# Nanobody mutations against an Anaerolineaceae UPF0033 domain-containing protein

Target, a UPF0033 domain-containing protein from Anaerolineaceae: MSFDSFDAEQDCLGLSCPMVLLKTRSAMKKLEVAQVLKMVTTDPNAVLDVEAWTSGLGHELLGCEQDGDIFTFFIRKNR

Starting nanobody: DVQLVESGGGLVNPGGSLRLSCAASGRTDSILLTGWFRQAPGKEREFVVAINIYGTTYDAVSLEGRFTISRDNAKNTVYLQINSLRPEDTAVYYCASSNRWRIGLVSRPSSYQYWGQGTLVTVSS

The site centred on the target's strand from Glu60 to Asp67. Around it lay a helix carrying Val47 and Glu51, strand residues Phe71, Phe73, Phe74 and Arg76, and the N-terminal Met1, Ser2 and Phe3.

The starting binder's CDR3 ran along the central strand, with Asn99, Trp101 and Ile103 making backbone hydrogen bonds to target Gln66, Cys64 and Leu62, respectively. Leu32 in CDR1 lay against target Cys64, Glu65 and Gln66, while Tyr54 in CDR2 reached the helix.

All structures and binding effects here are model predictions, not experimental findings. Numbering is sequential along each chain, without an antibody scheme. Every mutation was made in the binder, on the best design so far, called the incumbent.

## 1. N99R and R102L

Introducing N99R and R102L gave tighter predicted binding. Arg99 in CDR3 kept asparagine's hydrogen bonds to the target's Gln66 backbone. Arg102 had touched only target Phe3, whereas Leu102 nestled among Met1, Ser2, Phe3, Leu62 and Phe74, a largely nonpolar patch that plausibly suited leucine. Elsewhere, binder Arg100 gained a salt bridge to Glu65, and Ile103 lost contact with Glu60. The mutations shared the credit, and this design became the incumbent.

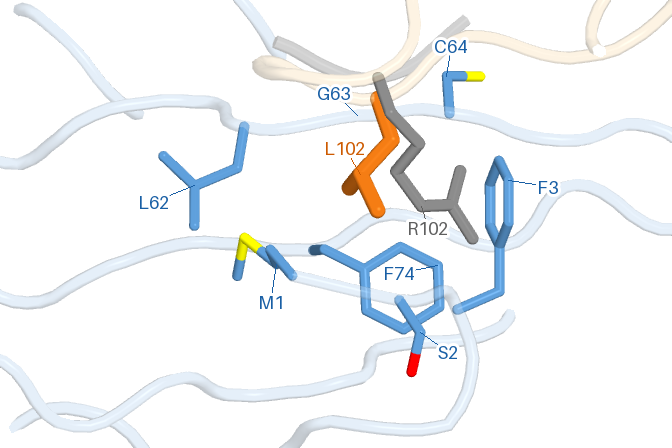
R102L beside target Met1, Phe3, Leu62 and Phe74, with the old side chain gray, the new one orange and target residues blue. Here and below, any dashes link polar atoms that lie close in one sampled model; some don't hold up in repeat predictions, and the text doesn't count them.

## 2. R99K and R100S

Putting R99K and R100S into the binder decreased its predicted affinity. Lys99 kept the backbone pairing with target Gln66 but lost arginine's additional hydrogen bond. Ser100 still touched target Phe3 and Glu65, but had no charge for a salt bridge. Either loss could have mattered, and the incumbent stayed.

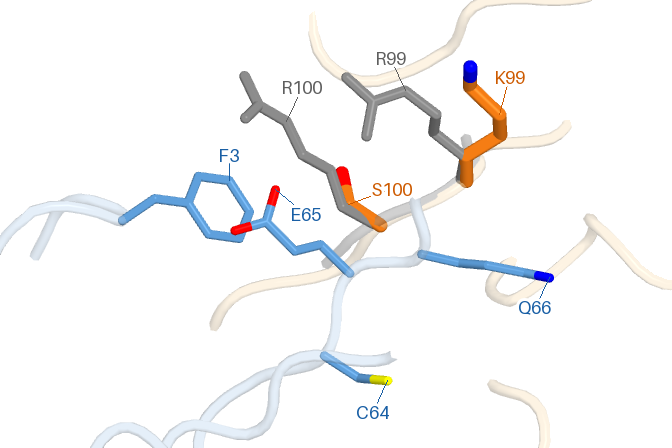
R99K and R100S with target Phe3, Cys64, Glu65 and Gln66.

## 3. D29S

For D29S, the computed call was no real difference. Aspartate and serine at this CDR1 position both only grazed target Gln66, suggesting that the charge contributed little. The mutation was not kept.

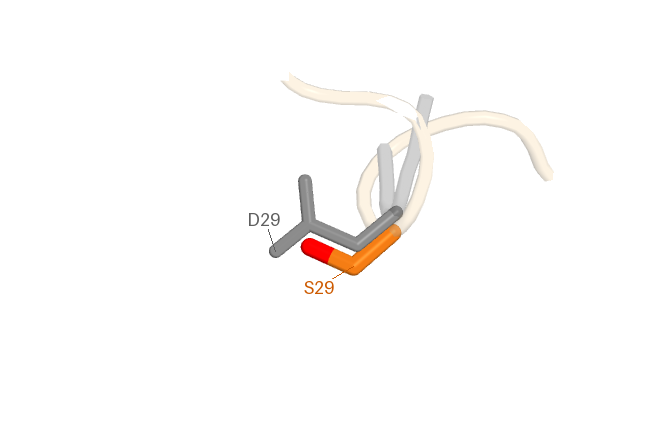
D29S, with no target residue near enough to draw.

## 4. R100S and L102I

Judged against the incumbent, R100S with L102I conferred greatly diminished predicted binding. Ser100 touched target Glu65 but lost the salt bridge and the Phe3 contact. Ile102 retained only Phe3 from leucine's patch, and binder Leu105 lost its own contact with Phe3. The pair seemed to loosen the hold on the target's N-terminus and was dropped.

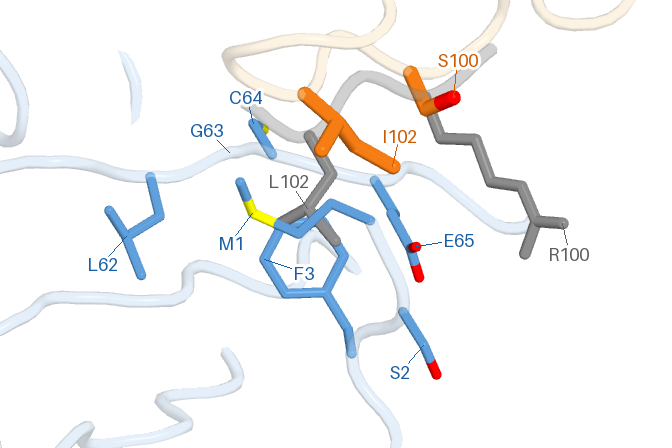
R100S and L102I near target Met1, Phe3, Leu62 and Glu65.

## 5. L32N and R100S

Carrying L32N and R100S, the binder formed a far weaker modelled interaction than the incumbent. No reliable pose emerged, so new contacts could not be read. The pair removed Leu32's nonpolar cover over target Cys64 to Gln66 and Arg100's charge beside Glu65. It was discarded.

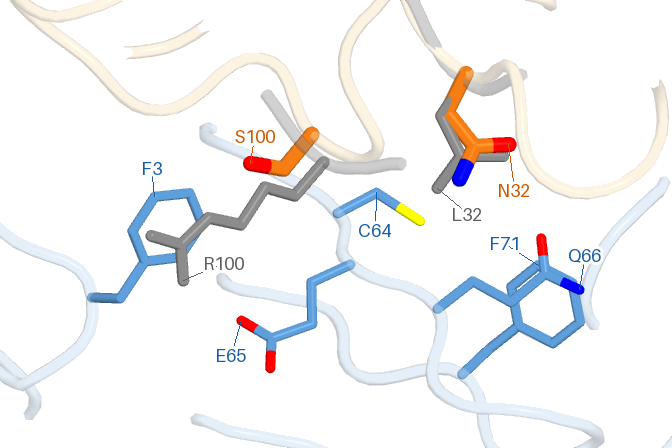
L32N and R100S laid onto the earlier design's pose, near target Phe3, Cys64, Glu65 and Gln66.

## 6. L32H and L102I

The L32H and L102I changes seemed to hurt predicted binding badly. The binder's placement was uncertain. A polar ring at 32 and a differently branched chain at 102 may have disturbed packing at both ends of the target strand, but their effects could not be separated. Both leucines stayed.

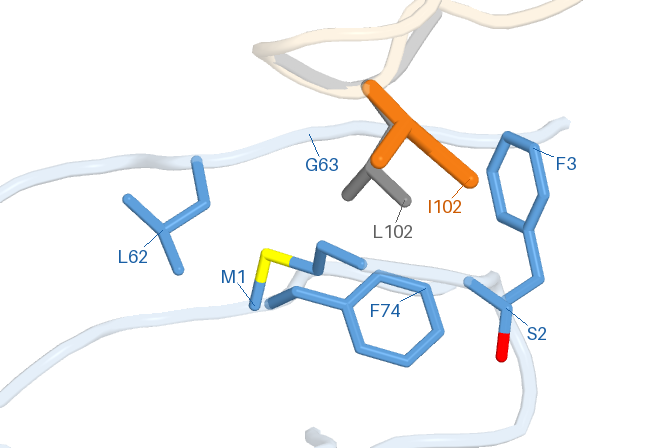
L102I laid onto the earlier design's pose, near target Met1, Phe3, Leu62 and Phe74.

## 7. D29T and L105F

With D29T and L105F introduced, predicted binding was looser. Thr29 brushed target Gln66 as aspartate had. In CDR3, Leu105 had rested on target Phe3, while Phe105 contacted Met1 instead, perhaps because the larger ring did not fit in the same place. Neither was carried forward.

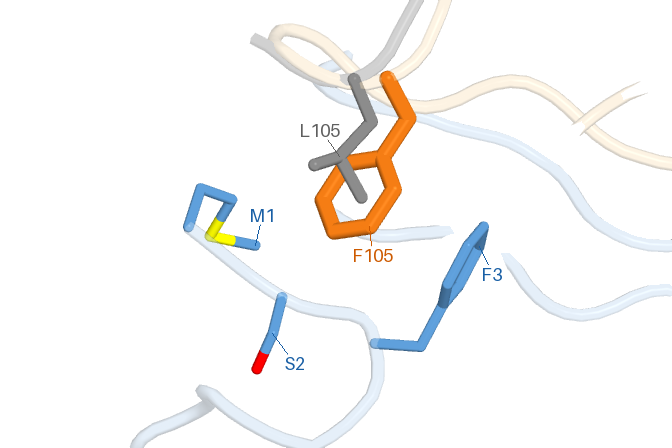
L105F with target Met1, Ser2 and Phe3.

## 8. D29N and R100G

Introducing D29N and R100G lowered the computed affinity. Asn29 remained at the fringe near target Gln66. Gly100 gave up the Phe3 contact and the Glu65 salt bridge, scarcely reaching Cys64 and Glu65. Binder Arg99 also lost its additional hydrogen bond, and Leu105 left Phe3, so glycine may have unsettled the surrounding loop. The incumbent stood.

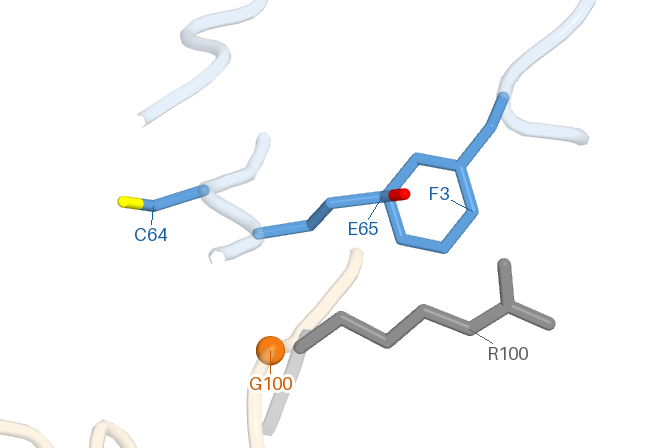
R100G with target Phe3, Cys64 and Glu65.

## 9. Y54R and L102R

For Y54R with L102R, the predicted call was much worse. No dependable pose was found. Tyr54 had hydrogen-bonded to the target's Val47 backbone and lain against Glu51 and Leu61, while Leu102 had occupied the patch around Phe3. Flexible, charged arginines probably replaced that packing poorly, and the pair was rejected.

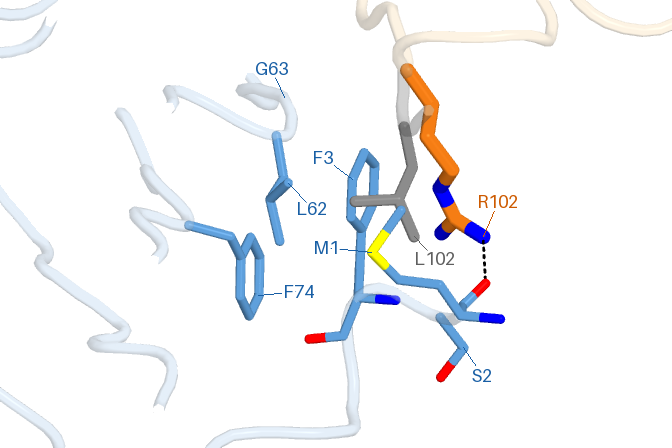
L102R near target Met1, Phe3, Leu62 and Phe74.

## 10. S30T and I103K

Relative to the incumbent, S30T with I103K conferred improved predicted binding. Thr30 in CDR1, like serine, hardly reached target Gln66. Lys103 preserved isoleucine's backbone hydrogen bond and packing with target Leu62 and added a salt bridge to Glu60, despite the nearby positive charge of Arg76. That bridge was the likelier explanation, though it was not isolated here. Both mutations entered the incumbent.

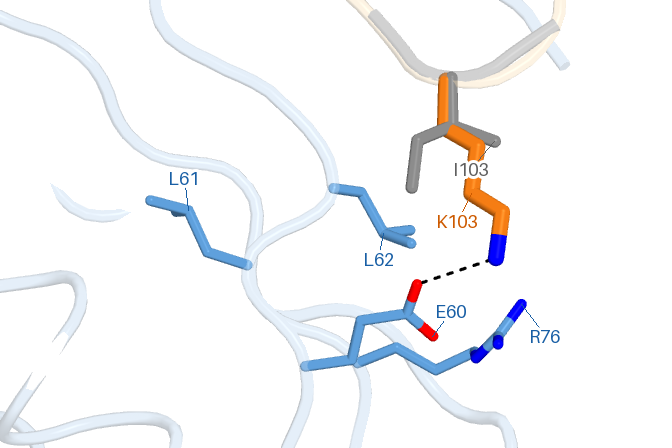
I103K with target Glu60, Leu61, Leu62 and Arg76.

## 11. I53N

Carrying I53N, the binder formed a stronger modelled interaction than the incumbent. Ile53 in CDR2 had made no consistent target contact, and Asn53 only skimmed Cys64. So faint a contact did not explain the gain. This design became the incumbent.

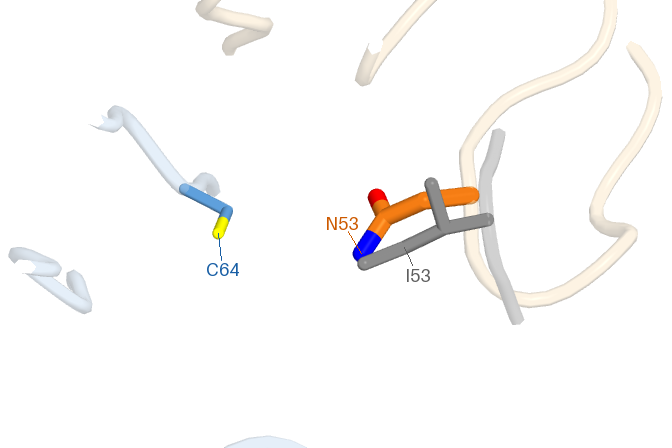
I53N beside target Cys64.

## 12. L102I

The L102I change seemed to hurt predicted binding. Ile102 kept target Ser2 and Phe3 and picked up Gly63, but lost Met1, Leu62 and Phe74. Because the two side chains are equal in size and similarly nonpolar, this pointed to shape: isoleucine branches nearer the backbone and apparently reached less of the patch. Leu102 was retained.

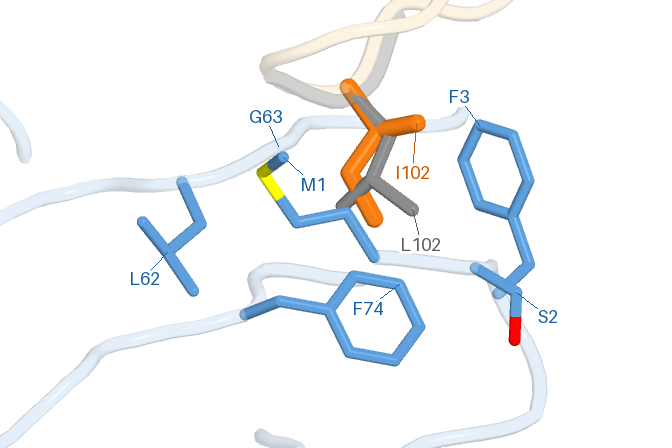
L102I with target Met1, Ser2, Phe3, Leu62, Gly63 and Phe74.

## 13. L32K and R99Q

Introducing L32K and R99Q gave much looser predicted binding. The complex had no trustworthy pose. Lysine put a charge where Leu32 had covered target Cys64 to Gln66, and glutamine replaced the arginine bonded to Gln66. Every Leu32 replacement had now fared badly, though always alongside another mutation. The incumbent stayed.

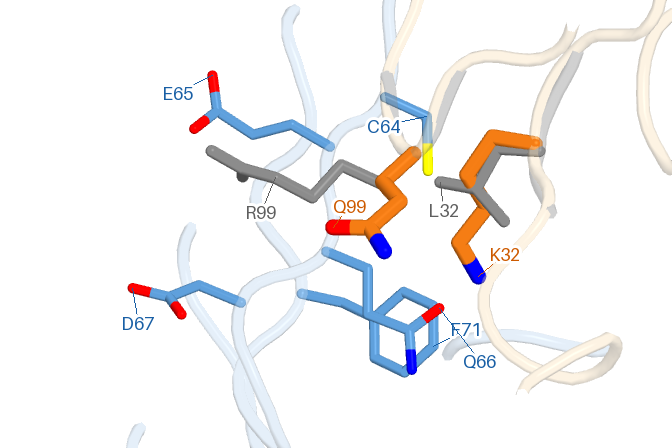
L32K and R99Q laid onto the earlier design's pose, near target Cys64, Glu65, Gln66 and Asp67.

## 14. D29E

Placing D29E in the binder left its predicted affinity about unchanged. The longer acid still only grazed target Gln66, consistent with a peripheral position. Asp29 was kept.

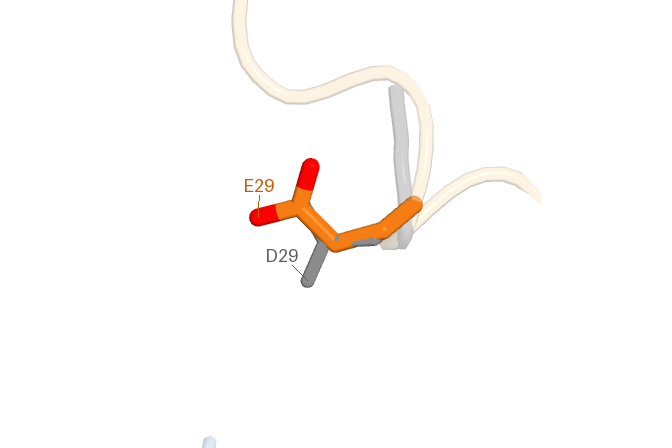
D29E, with no target residue within drawing range.

## 15. Y54K and R100I

For Y54K with R100I, the computed call was far worse. The binder could not be placed with confidence. In the incumbent, Tyr54 hydrogen-bonded to target Val47 and contacted Glu51, Leu61 and Phe73, while Arg100 lay against Phe3 and Glu65, by now without the salt bridge. Losing either the aromatic ring or arginine's reach could have contributed. Neither mutation was kept.

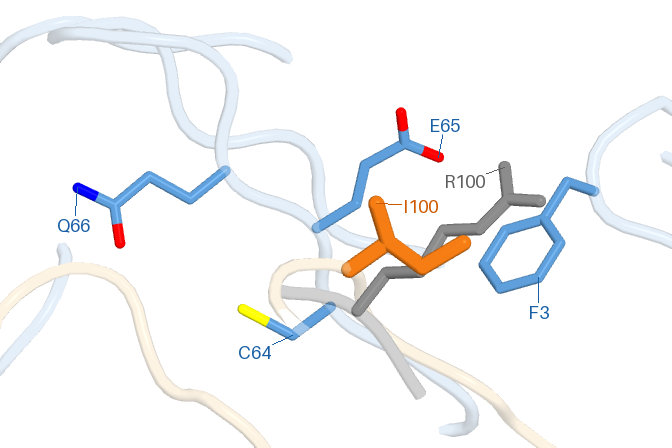
R100I laid onto the earlier design's pose, near target Phe3, Cys64, Glu65 and Gln66.

## 16. R99G and L105H

Against the incumbent, R99G with L105H conferred sharply diminished predicted binding. No pose was convincing enough to interpret. Glycine may have loosened the backbone that paired with target Gln66, and histidine was more polar than the leucine that had rested on Phe3. The pair was set aside.

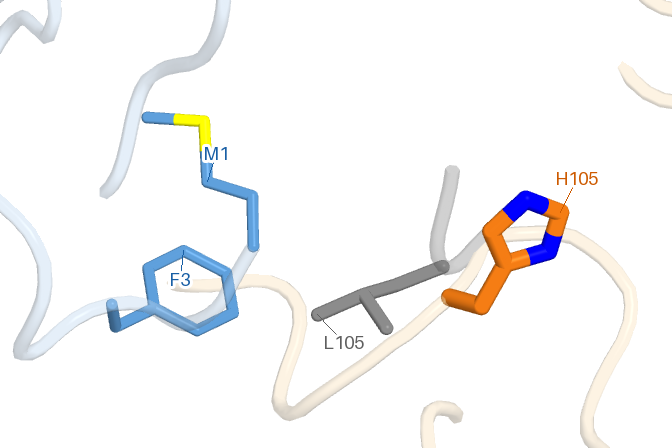
L105H laid onto the earlier design's pose, near target Met1 and Phe3.

## 17. K103R

Carrying K103R, the binder formed a modelled interaction that roughly matched the incumbent's. Arg103 kept the salt bridge to target Glu60 and the backbone bond to Leu62, and still sat near Arg76. Its packing shifted from Leu62 to Glu60. Either long cation seemed to serve, and Lys103 stayed.

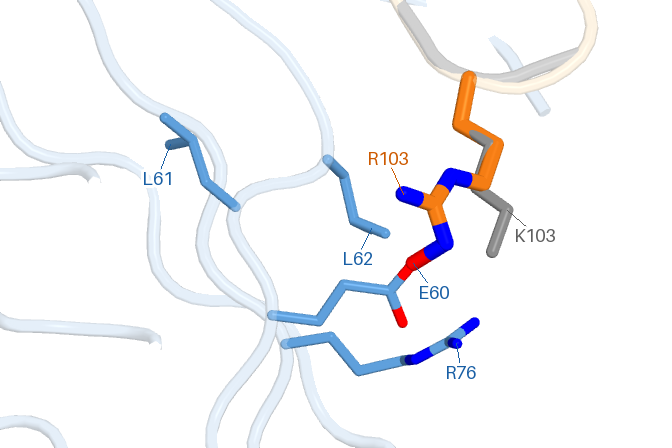
K103R with target Glu60, Leu61, Leu62 and Arg76.

## 18. K103Y

The K103Y change seemed to hurt predicted binding greatly. Tyr103 retained only the backbone bond to target Leu62, losing both the packing there and the Glu60 salt bridge. Removing the like charge near Arg76 evidently did not compensate. Together with the arginine result, this suggested that a positive charge suited the position. The mutation was not kept.

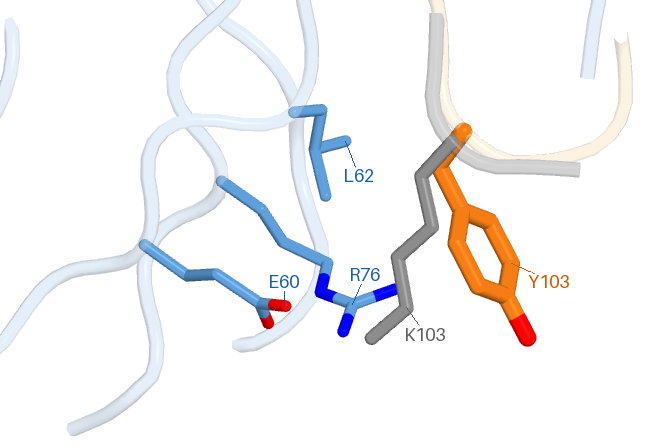
K103Y with target Glu60, Leu62 and Arg76.

## The final design and what the target favors

The best design carried S30T, I53N, N99R, R102L and I103K. Its predicted binding was far better than that of the start, and its interface was modelled with confidence.

Final nanobody: DVQLVESGGGLVNPGGSLRLSCAASGRTDTILLTGWFRQAPGKEREFVVAINNYGTTYDAVSLEGRFTISRDNAKNTVYLQINSLRPEDTAVYYCASSRRWLKGLVSRPSSYQYWGQGTLVTVSS

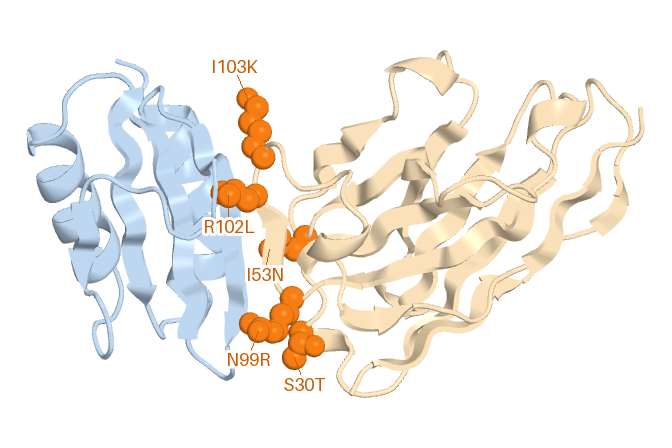
The whole final complex, with the target pale blue, the binder pale orange and side chains that differ from the start as orange spheres.

The predictions favored a CDR3 that paired its backbone with target Gln66, Cys64 and Leu62 through binder positions 99, 101 and 103. Trp101 also covered target Leu61 to Cys64, but was never varied. The clearest side-chain preferences were leucine over isoleucine at 102, for the patch around Phe3, Leu62 and Phe74, and lysine or arginine at 103, facing Glu60. Asparagine was favored over isoleucine at 53, for reasons the contacts left open.

Evidence from paired mutations supported keeping the binder's nonpolar Leu32 over Cys64 to Gln66, aromatic Tyr54 against the helix, Arg99 at Gln66, long Arg100 beside Glu65, and Leu105 on Phe3. Position 29 tolerated both serine and glutamate.

The predictions disfavored isoleucine at 102 and tyrosine at 103. With less certainty about individual blame, they also argued against polar or charged residues at 32, cations at 54 or 102, shorter side chains at 99 or 100, and rings at 105.